A nanobody against nitrogen regulatory protein P-II

The target was P-II, a small signalling protein that helps regulate nitrogen metabolism. The site lay mainly on two helical stretches, one bearing E15, E18, A19, E22 and L23, the other E71, R72, E75, A76, S78, A79 and A80, with R82 and T83 in an adjoining loop. This surface mixed glutamates and arginines with a nonpolar patch of leucine and alanines.

Target sequence: MRKIEAIIKPFKLDEVKEALHELGLQGITVIEAKGFGRQKGHTELYRGAEYIVDFLPKMKIEVVCPASLVERAVEAISAAARTGRIGDGKIFILPVEDVVRIRTGERGEDAI

Starting nanobody: QVQLVESGGALVQPGGSLRLSCAASGFTEKIHLMRWYRQAPGKEREWVAGMFPSFDFTSYEDSVKGRFTISRDDARNTVYLQMNSLKPEDTAVYYCNVLAGRQYWGQGTQVTVSS

Predicted structure:
Amino acid sequence: MRKIEAIIKPFKLDEVKEALHELGLQGITVIEAKGFGRQKGHTELYRGAEYIVDFLPKMKIEVVCPASLVERAVEAISAAARTGRIGDGKIFILPVEDVVRIRTGERGEDAI
Amino acid sequence: QVQLVESGGALVQPGGSLRLSCAASGFTEKIHLMRWYRQAPGKEREWVAGMFPSFDFTSYEDSVKGRFTISRDDARNTVYLQMNSLKPEDTAVYYCNVLAGRQYWGQGTQVTVSS
Repeated sequence: MRKIEAIIKPFKLDEVKEALHELGLQGITVIEAKGFGRQKGHTELYRGAEYIVDFLPKMKIEVVCPASLVERAVEAISAAARTGRIGDGKIFILPVEDVVRIRTGERGEDAI
Repeated sequence: QVQLVESGGALVQPGGSLRLSCAASGFTEKIHLMRWYRQAPGKEREWVAGMFPSFDFTSYEDSVKGRFTISRDDARNTVYLQMNSLKPEDTAVYYCNVLAGRQYWGQGTQVTVSS
């Protein structure tokens, strides 16, 4: 089992969700986040002083899937989230030792 | 210039069959996802079927599973939707959609299932 954590631009969320659903991956968790990154030419004034604002809104998508589906999930997320510009994000792939469904106590792939 | 041209929409009787085609041309980026959507009068557009060409994976909306088949012809760069056992509820405009760097949509083809 693997956990996929994708950090993406917020306006790509619906497209990524749709692509993962089409792949049969429906247990998706979404977290609102702010990312630190380079943003050329971004300047703000605060009390008359100029400075650069670095934090940008991001969405983190979490999904757990069988190891056999990881390559497909990565392609689906990458294709759906891509704009070709700085800040498209990253996909992290983590091993998952076990999963427990809280309602039923099911474990492992049956609990995904 | 990217073009998606749907064809094959027609009036058919319940229980009939129809094959839709979507000819894709002008793509310079990798095609990651090829899809069919439909929109019935007064309803929102809904996903019907899709395929991921790079690993030959297909998926279907529950109401069309076992009746509809998405496929493609690499030589002609064309995606098909074979629709069998058609029902009045399948009446809609059917749209081709391709994800390749961005989403592209065709103009749609009308399918009407009526006696």

Residues are numbered sequentially along each chain, without an antibody scheme. Every structure and every statement about binding came from computation rather than measurement.

The starting binder used all three of its binding loops, CDR1 to CDR3. Its framework also reached the target, with Y37 hydrogen-bonded to E18 and W47 resting against E22. Each candidate was made from the running best, initially this design, and compared with it.

The first candidate combined L33T in CDR1, F57S in CDR2 and G101F in CDR3. F57 had packed against the target's L23, while L33 only grazed A19 and E22, and G101 brushed R82. With these substitutions, the binder was predicted to hold the target far less firmly. No reliable pose emerged. Stripping the ring from beside L23 may have cost nonpolar contact, but the other two changes could equally have been responsible.

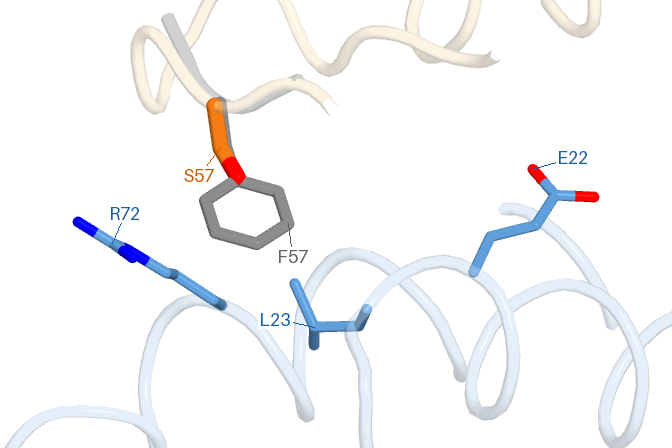
F57S, overlaid on the earlier design's pose near target E22, L23 and R72, with the old side chain gray, the new one orange and target residues blue. The close-ups each come from a single predicted structure, whose polar contacts are dashed; only those that persist from model to model count as bonds in the text.

The binder was next altered by R102G, at a CDR3 arginine that had no lasting contact with the target. Its predicted grip was thereby tightened, and the candidate became the running best. The glycine made no steady contact either, so the contacts did not explain the gain. Glycine permits backbone conformations that other residues resist, which may have helped the loop settle.

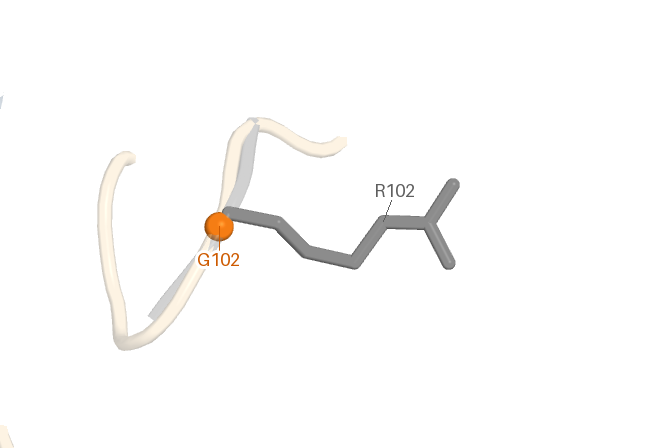
R102G, with no target residue near enough to be drawn.

P53V and F57H came together in CDR2, where P53 had stayed clear of the target and F57 lay against L23. The computed result was an improvement in binding, and both were carried forward. V53 also stayed clear, while H57 kept the L23 contact and added a hydrogen bond to the backbone of the target's E22. The binder's W47 gained a hydrogen bond to E22, and its S59 packed against the same residue. Histidine offers a flat ring with polar nitrogens, which plausibly suited the edge of a nonpolar patch, although replacing the proline may also have helped.

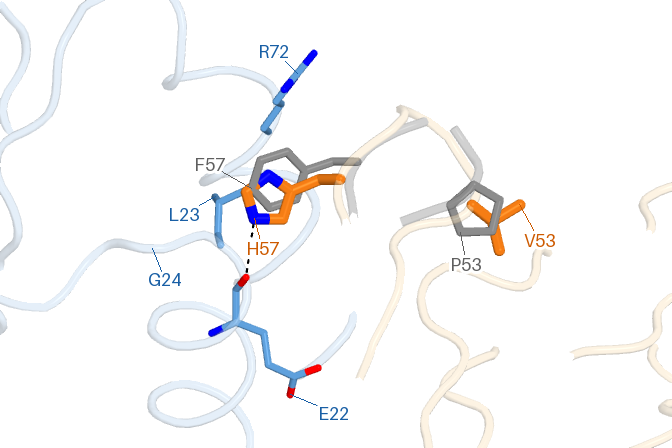
F57H and P53V with target E22, L23, G24 and R72.

The next candidate carried E29R and S59T. In CDR1, E29 had formed a salt bridge with the target's R82; in CDR2, S59 had packed against E22 and hydrogen-bonded to its backbone. With this pair, the modelled binder held the target much less firmly and had no dependable pose. An arginine facing R82 would turn attraction into repulsion, a likely cause, though the added methyl group of threonine was not tested separately.

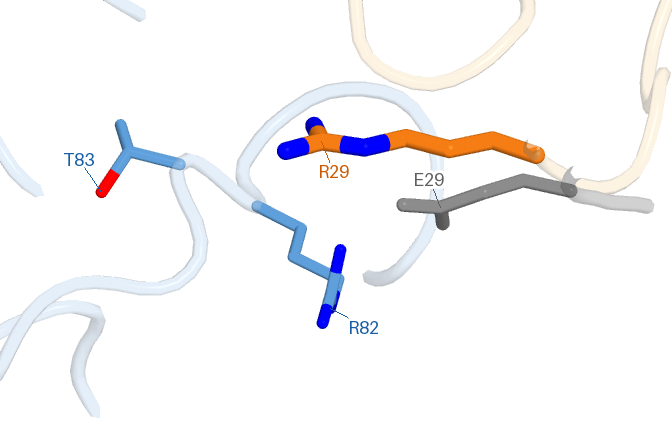
E29R with target R82 and T83.

F52L and G101R changed a CDR2 ring that lay against the target's E22, L23 and A76, and the glycine that skimmed R82. The predicted grip was loosened. L52 packed against R72 and E75 instead, and R101 found no steady partner. The binder's F55 left L23 and gained E71, while H57 packed against and hydrogen-bonded to R72. Both the E29 salt bridge and the W47 hydrogen bond disappeared. A new positive charge near R82 might have disturbed that bridge, so the loss could not be assigned to the leucine.

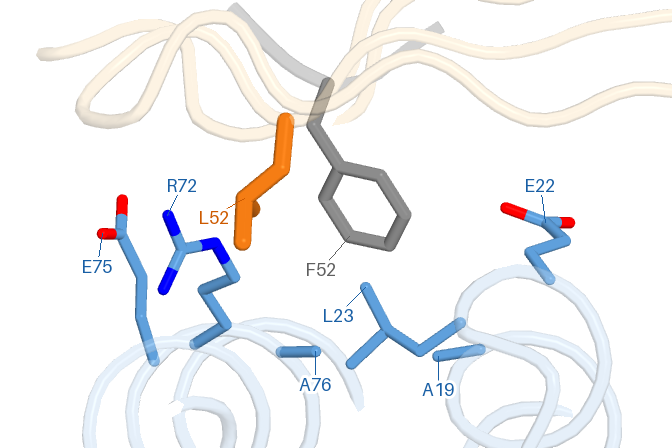
F52L with target A19, E22, L23, R72, E75 and A76.

Another candidate combined H32I, R35G and S59Q. In CDR1, H32 had hydrogen-bonded to the target's E75 and packed against E75 and A79, and R35 had formed a salt bridge with E22, whose backbone S59 engaged. Taking on all three brought a large predicted loss of binding, with no trustworthy pose. Neither isoleucine nor glycine has a side chain that can pair with a carboxylate, so two glutamates probably lost their partners, but the individual costs remained unknown.

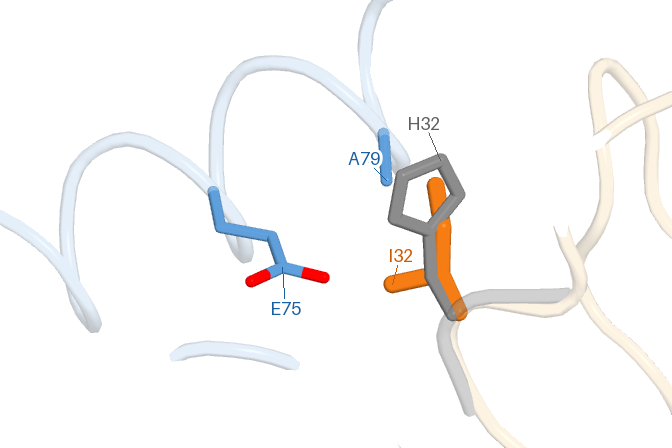
H32I, overlaid on the earlier design's pose, with target E75 and A79.

S59R changed only the serine that bonded to the backbone of the target's E22. With it, the binder was expected to hold the target far less firmly. R59 still touched E22, but reached on to G24 and hydrogen-bonded to the backbone of H21 instead. The binder's H57 gained a bond to the L23 backbone. Arginine formed no salt bridge despite the nearby glutamate, and was probably too long to reproduce serine's close interaction.

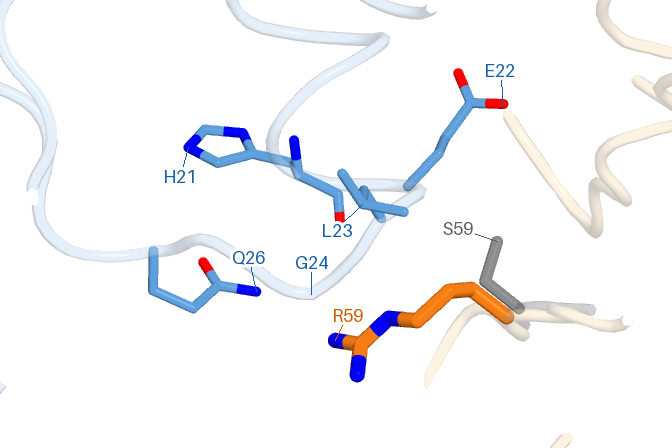
S59R with target H21, E22, L23, G24 and Q26.

The binder was then altered by R35G, S54A and L99R. R35 had paired with the target's E22, S54 in CDR2 had hydrogen-bonded to E75, and L99 in CDR3 had covered A79 and A80. Its computed grip was greatly loosened, and it could not be placed with confidence. The candidate removed two polar partners and offered a charge to a pair of alanine methyl groups, any of which could have been costly.

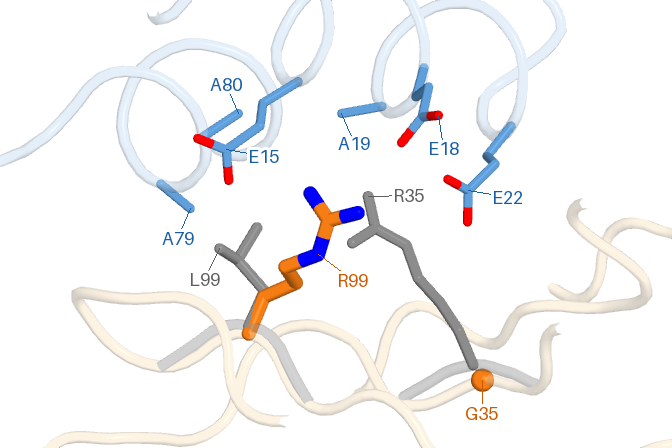
L99R and R35G, overlaid on the earlier design's pose, with target E15, E18, A19, E22, A79 and A80.

S59N put an amide in place of the hydroxyl that engaged the target's E22 backbone. The prediction was essentially no change in binding, and the running best kept its serine. N59 preserved both the hydrogen bond and the packing against E22, and H57 again bonded to the L23 backbone. A short, neutral hydrogen-bond donor was apparently able to do the same job.

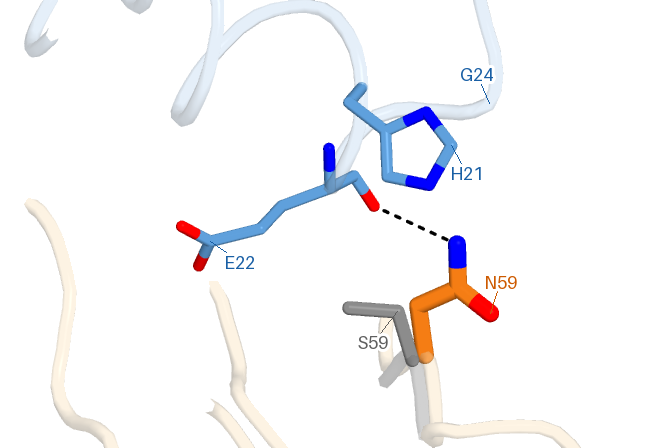
S59N with target H21, E22 and G24.

S59K replaced the same serine beside the target's E22 with lysine. With this substitution, the modelled binder held the target much less firmly. K59 packed against E22 but lost the bond to its backbone. The H57 bond to L23 appeared once more, so it evidently did not decide the outcome. Of the three single substitutions here, only the one that retained the E22 backbone bond had maintained predicted binding.

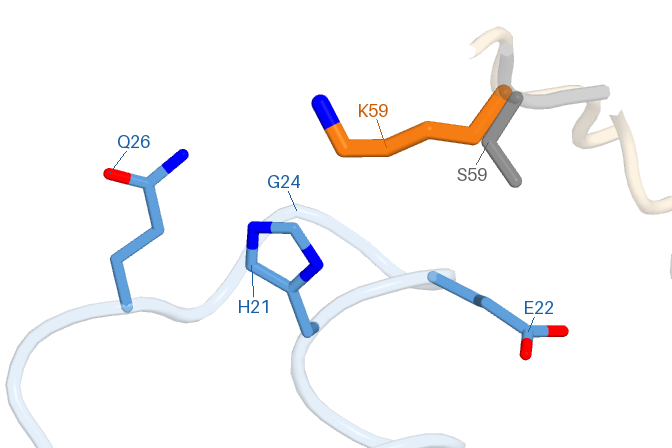
S59K with target H21, E22, G24 and Q26.

H32Y, L33K and S59H were introduced together. H32 had contacted the target's E75 and A79, L33 had lain at the fringe of E22, and S59 had bonded to the E22 backbone. The predicted grip was severely loosened, leaving no credible pose. Larger side chains at 32 and 59, or a charge at 33, might have upset the fit, but these effects could not be separated.

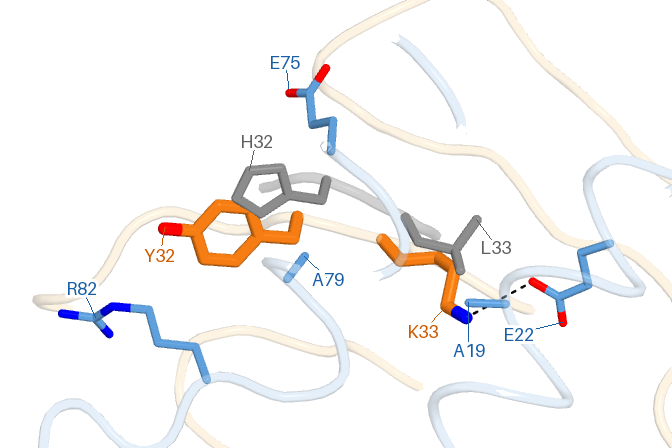
H32Y and L33K with target A19, E22, E75, A79 and R82.

F52V, F55M and L99I exchanged three nonpolar residues for others. F52 had rested on the target's E22, L23 and A76, F55 in CDR2 on L23 and R72, and L99 on A79 and A80. The computed result was a large loss of binding, without a reliable pose. Nonpolar character alone thus seemed insufficient: two rings were gone, and valine and isoleucine branch close to the backbone, which changes how they fit against a helix.

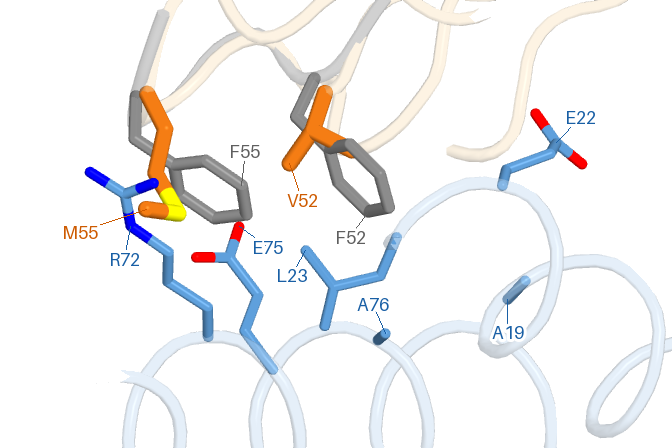
F52V and F55M, overlaid on the earlier design's pose, with target A19, E22, L23, R72, E75 and A76.

E29F changed only the glutamate that paired with the target's R82. With it, the binder was predicted to hold the target far less firmly, and its placement became uncertain. An aromatic ring can stack against arginine, but apparently could not replace the carboxylate here. This single substitution pointed to the salt bridge as an anchor, although the ring's bulk may also have interfered.

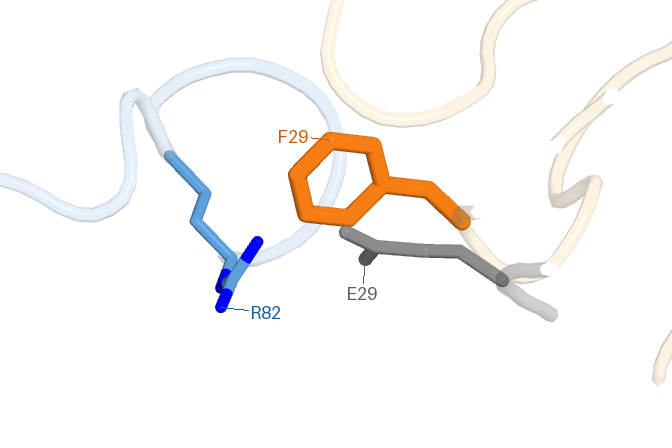
E29F with target R82.

The binder was next altered by E29Q, F55E and Q103N. E29 had paired with the target's R82, F55 had packed against L23 and R72, and Q103 in CDR3 had touched and hydrogen-bonded to E15. Its modelled grip was greatly loosened, and no convincing pose remained. Glutamine removed the charge facing R82, glutamate brought a charge toward L23 and the acidic E75, and asparagine shortened the reach to E15. Each was a plausible contributor.

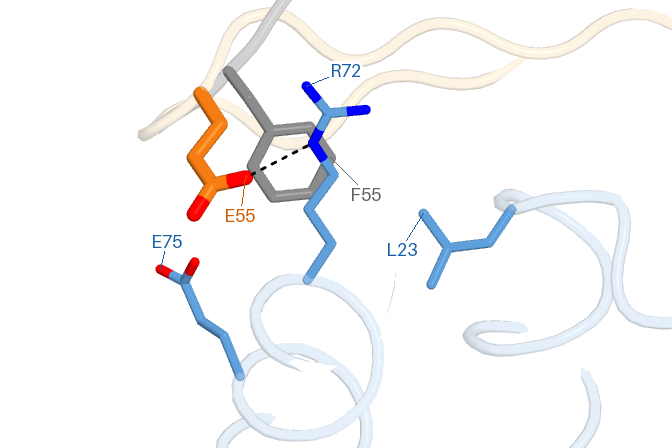
F55E with target L23, R72 and E75.

F55I changed just the ring lying against the target's L23 and R72. The expected result was a large loss of binding, again with no dependable pose. Since isoleucine is also strongly nonpolar, the position probably needed the reach and flat face of phenylalanine, which can lie along an arginine side chain. This agreed with the less conclusive candidates containing F55M and F55E.

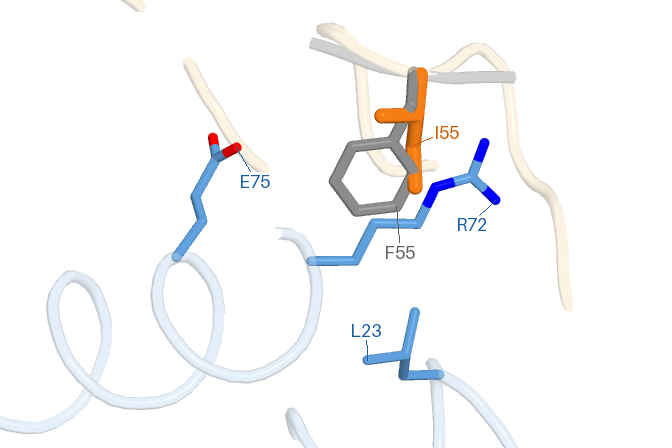
F55I, overlaid on the earlier design's pose, with target L23, R72 and E75.

H32R, F52L and S54K formed another candidate. H32 and S54 had both hydrogen-bonded to the target's E75, with H32 also touching A79, while F52 had lain against E22, L23 and A76. With these substitutions, the binder was predicted to hold the target more firmly, and became the running best. R32 formed a salt bridge with E75, hydrogen-bonded to S78 and packed against S78 and A79, despite approaching the like charge of R82. K54 packed against E75, and L52 against R72, E75 and A76.

As in the earlier F52L candidate, F55 left L23 and gained E71, while H57 packed against and bonded to R72. H57 also lost its E22 backbone bond, and S59 its packing against E22. This time, however, the E29 salt bridge survived. Positive charge around E75 probably helped, but no substitution was isolated, and F52L had now accompanied both a predicted loss and a predicted gain.

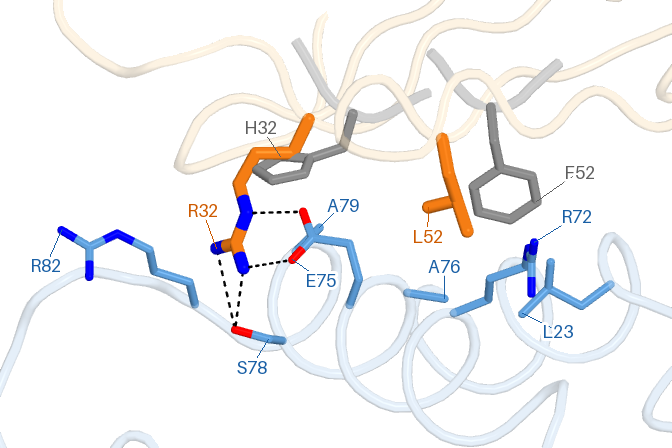
F52L and H32R with target L23, R72, E75, A76, S78, A79 and R82.

That design was the best overall, carrying H32R, F52L, P53V, S54K, F57H and R102G. Its interface was modelled with confidence, and its predicted binding was far better than that of the starting nanobody.

Final nanobody: QVQLVESGGALVQPGGSLRLSCAASGFTEKIRLMRWYRQAPGKEREWVAGMLVKFDHTSYEDSVKGRFTISRDDARNTVYLQMNSLKPEDTAVYYCNVLAGGQYWGQGTQVTVSS

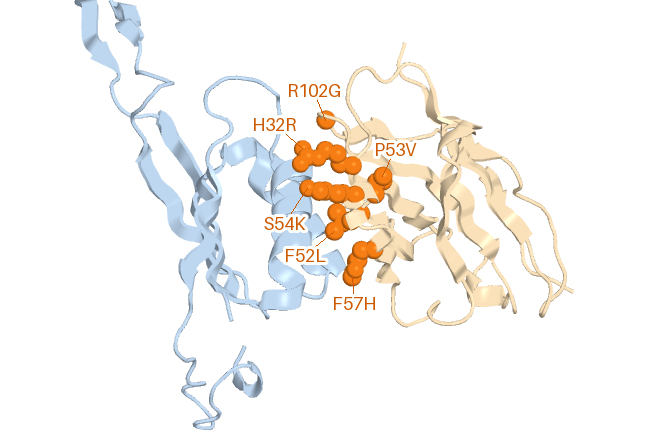
The whole final complex, with the target pale blue, the binder pale orange and side chains that differ from the start as orange spheres.

The predictions favored a binder that met this target's charges at specific points. The clearest evidence, from single substitutions, supported glutamate at binder position 29 opposite the target's R82, phenylalanine at 55 against R72, and serine or asparagine at 59 bonding to the E22 backbone. Glycine was preferred to arginine at 102, away from the interface.

With less direct evidence, the predictions favored arginine at 35 for the target's E22, arginine at 32 and lysine at 54 around E75, histidine at 57 beside L23 and R72, and leucine at 99 over A79 and A80. Leucine at 52 was supported only together with the changes at 32 and 54. The framework's Y37 and W47 kept their contacts with E18 and E22 but were never varied. The changes to avoid, according to the predictions, were giving up the acid at 29, replacing the ring at 55, and placing a long, positively charged side chain at 59, however inviting the neighboring glutamate appeared.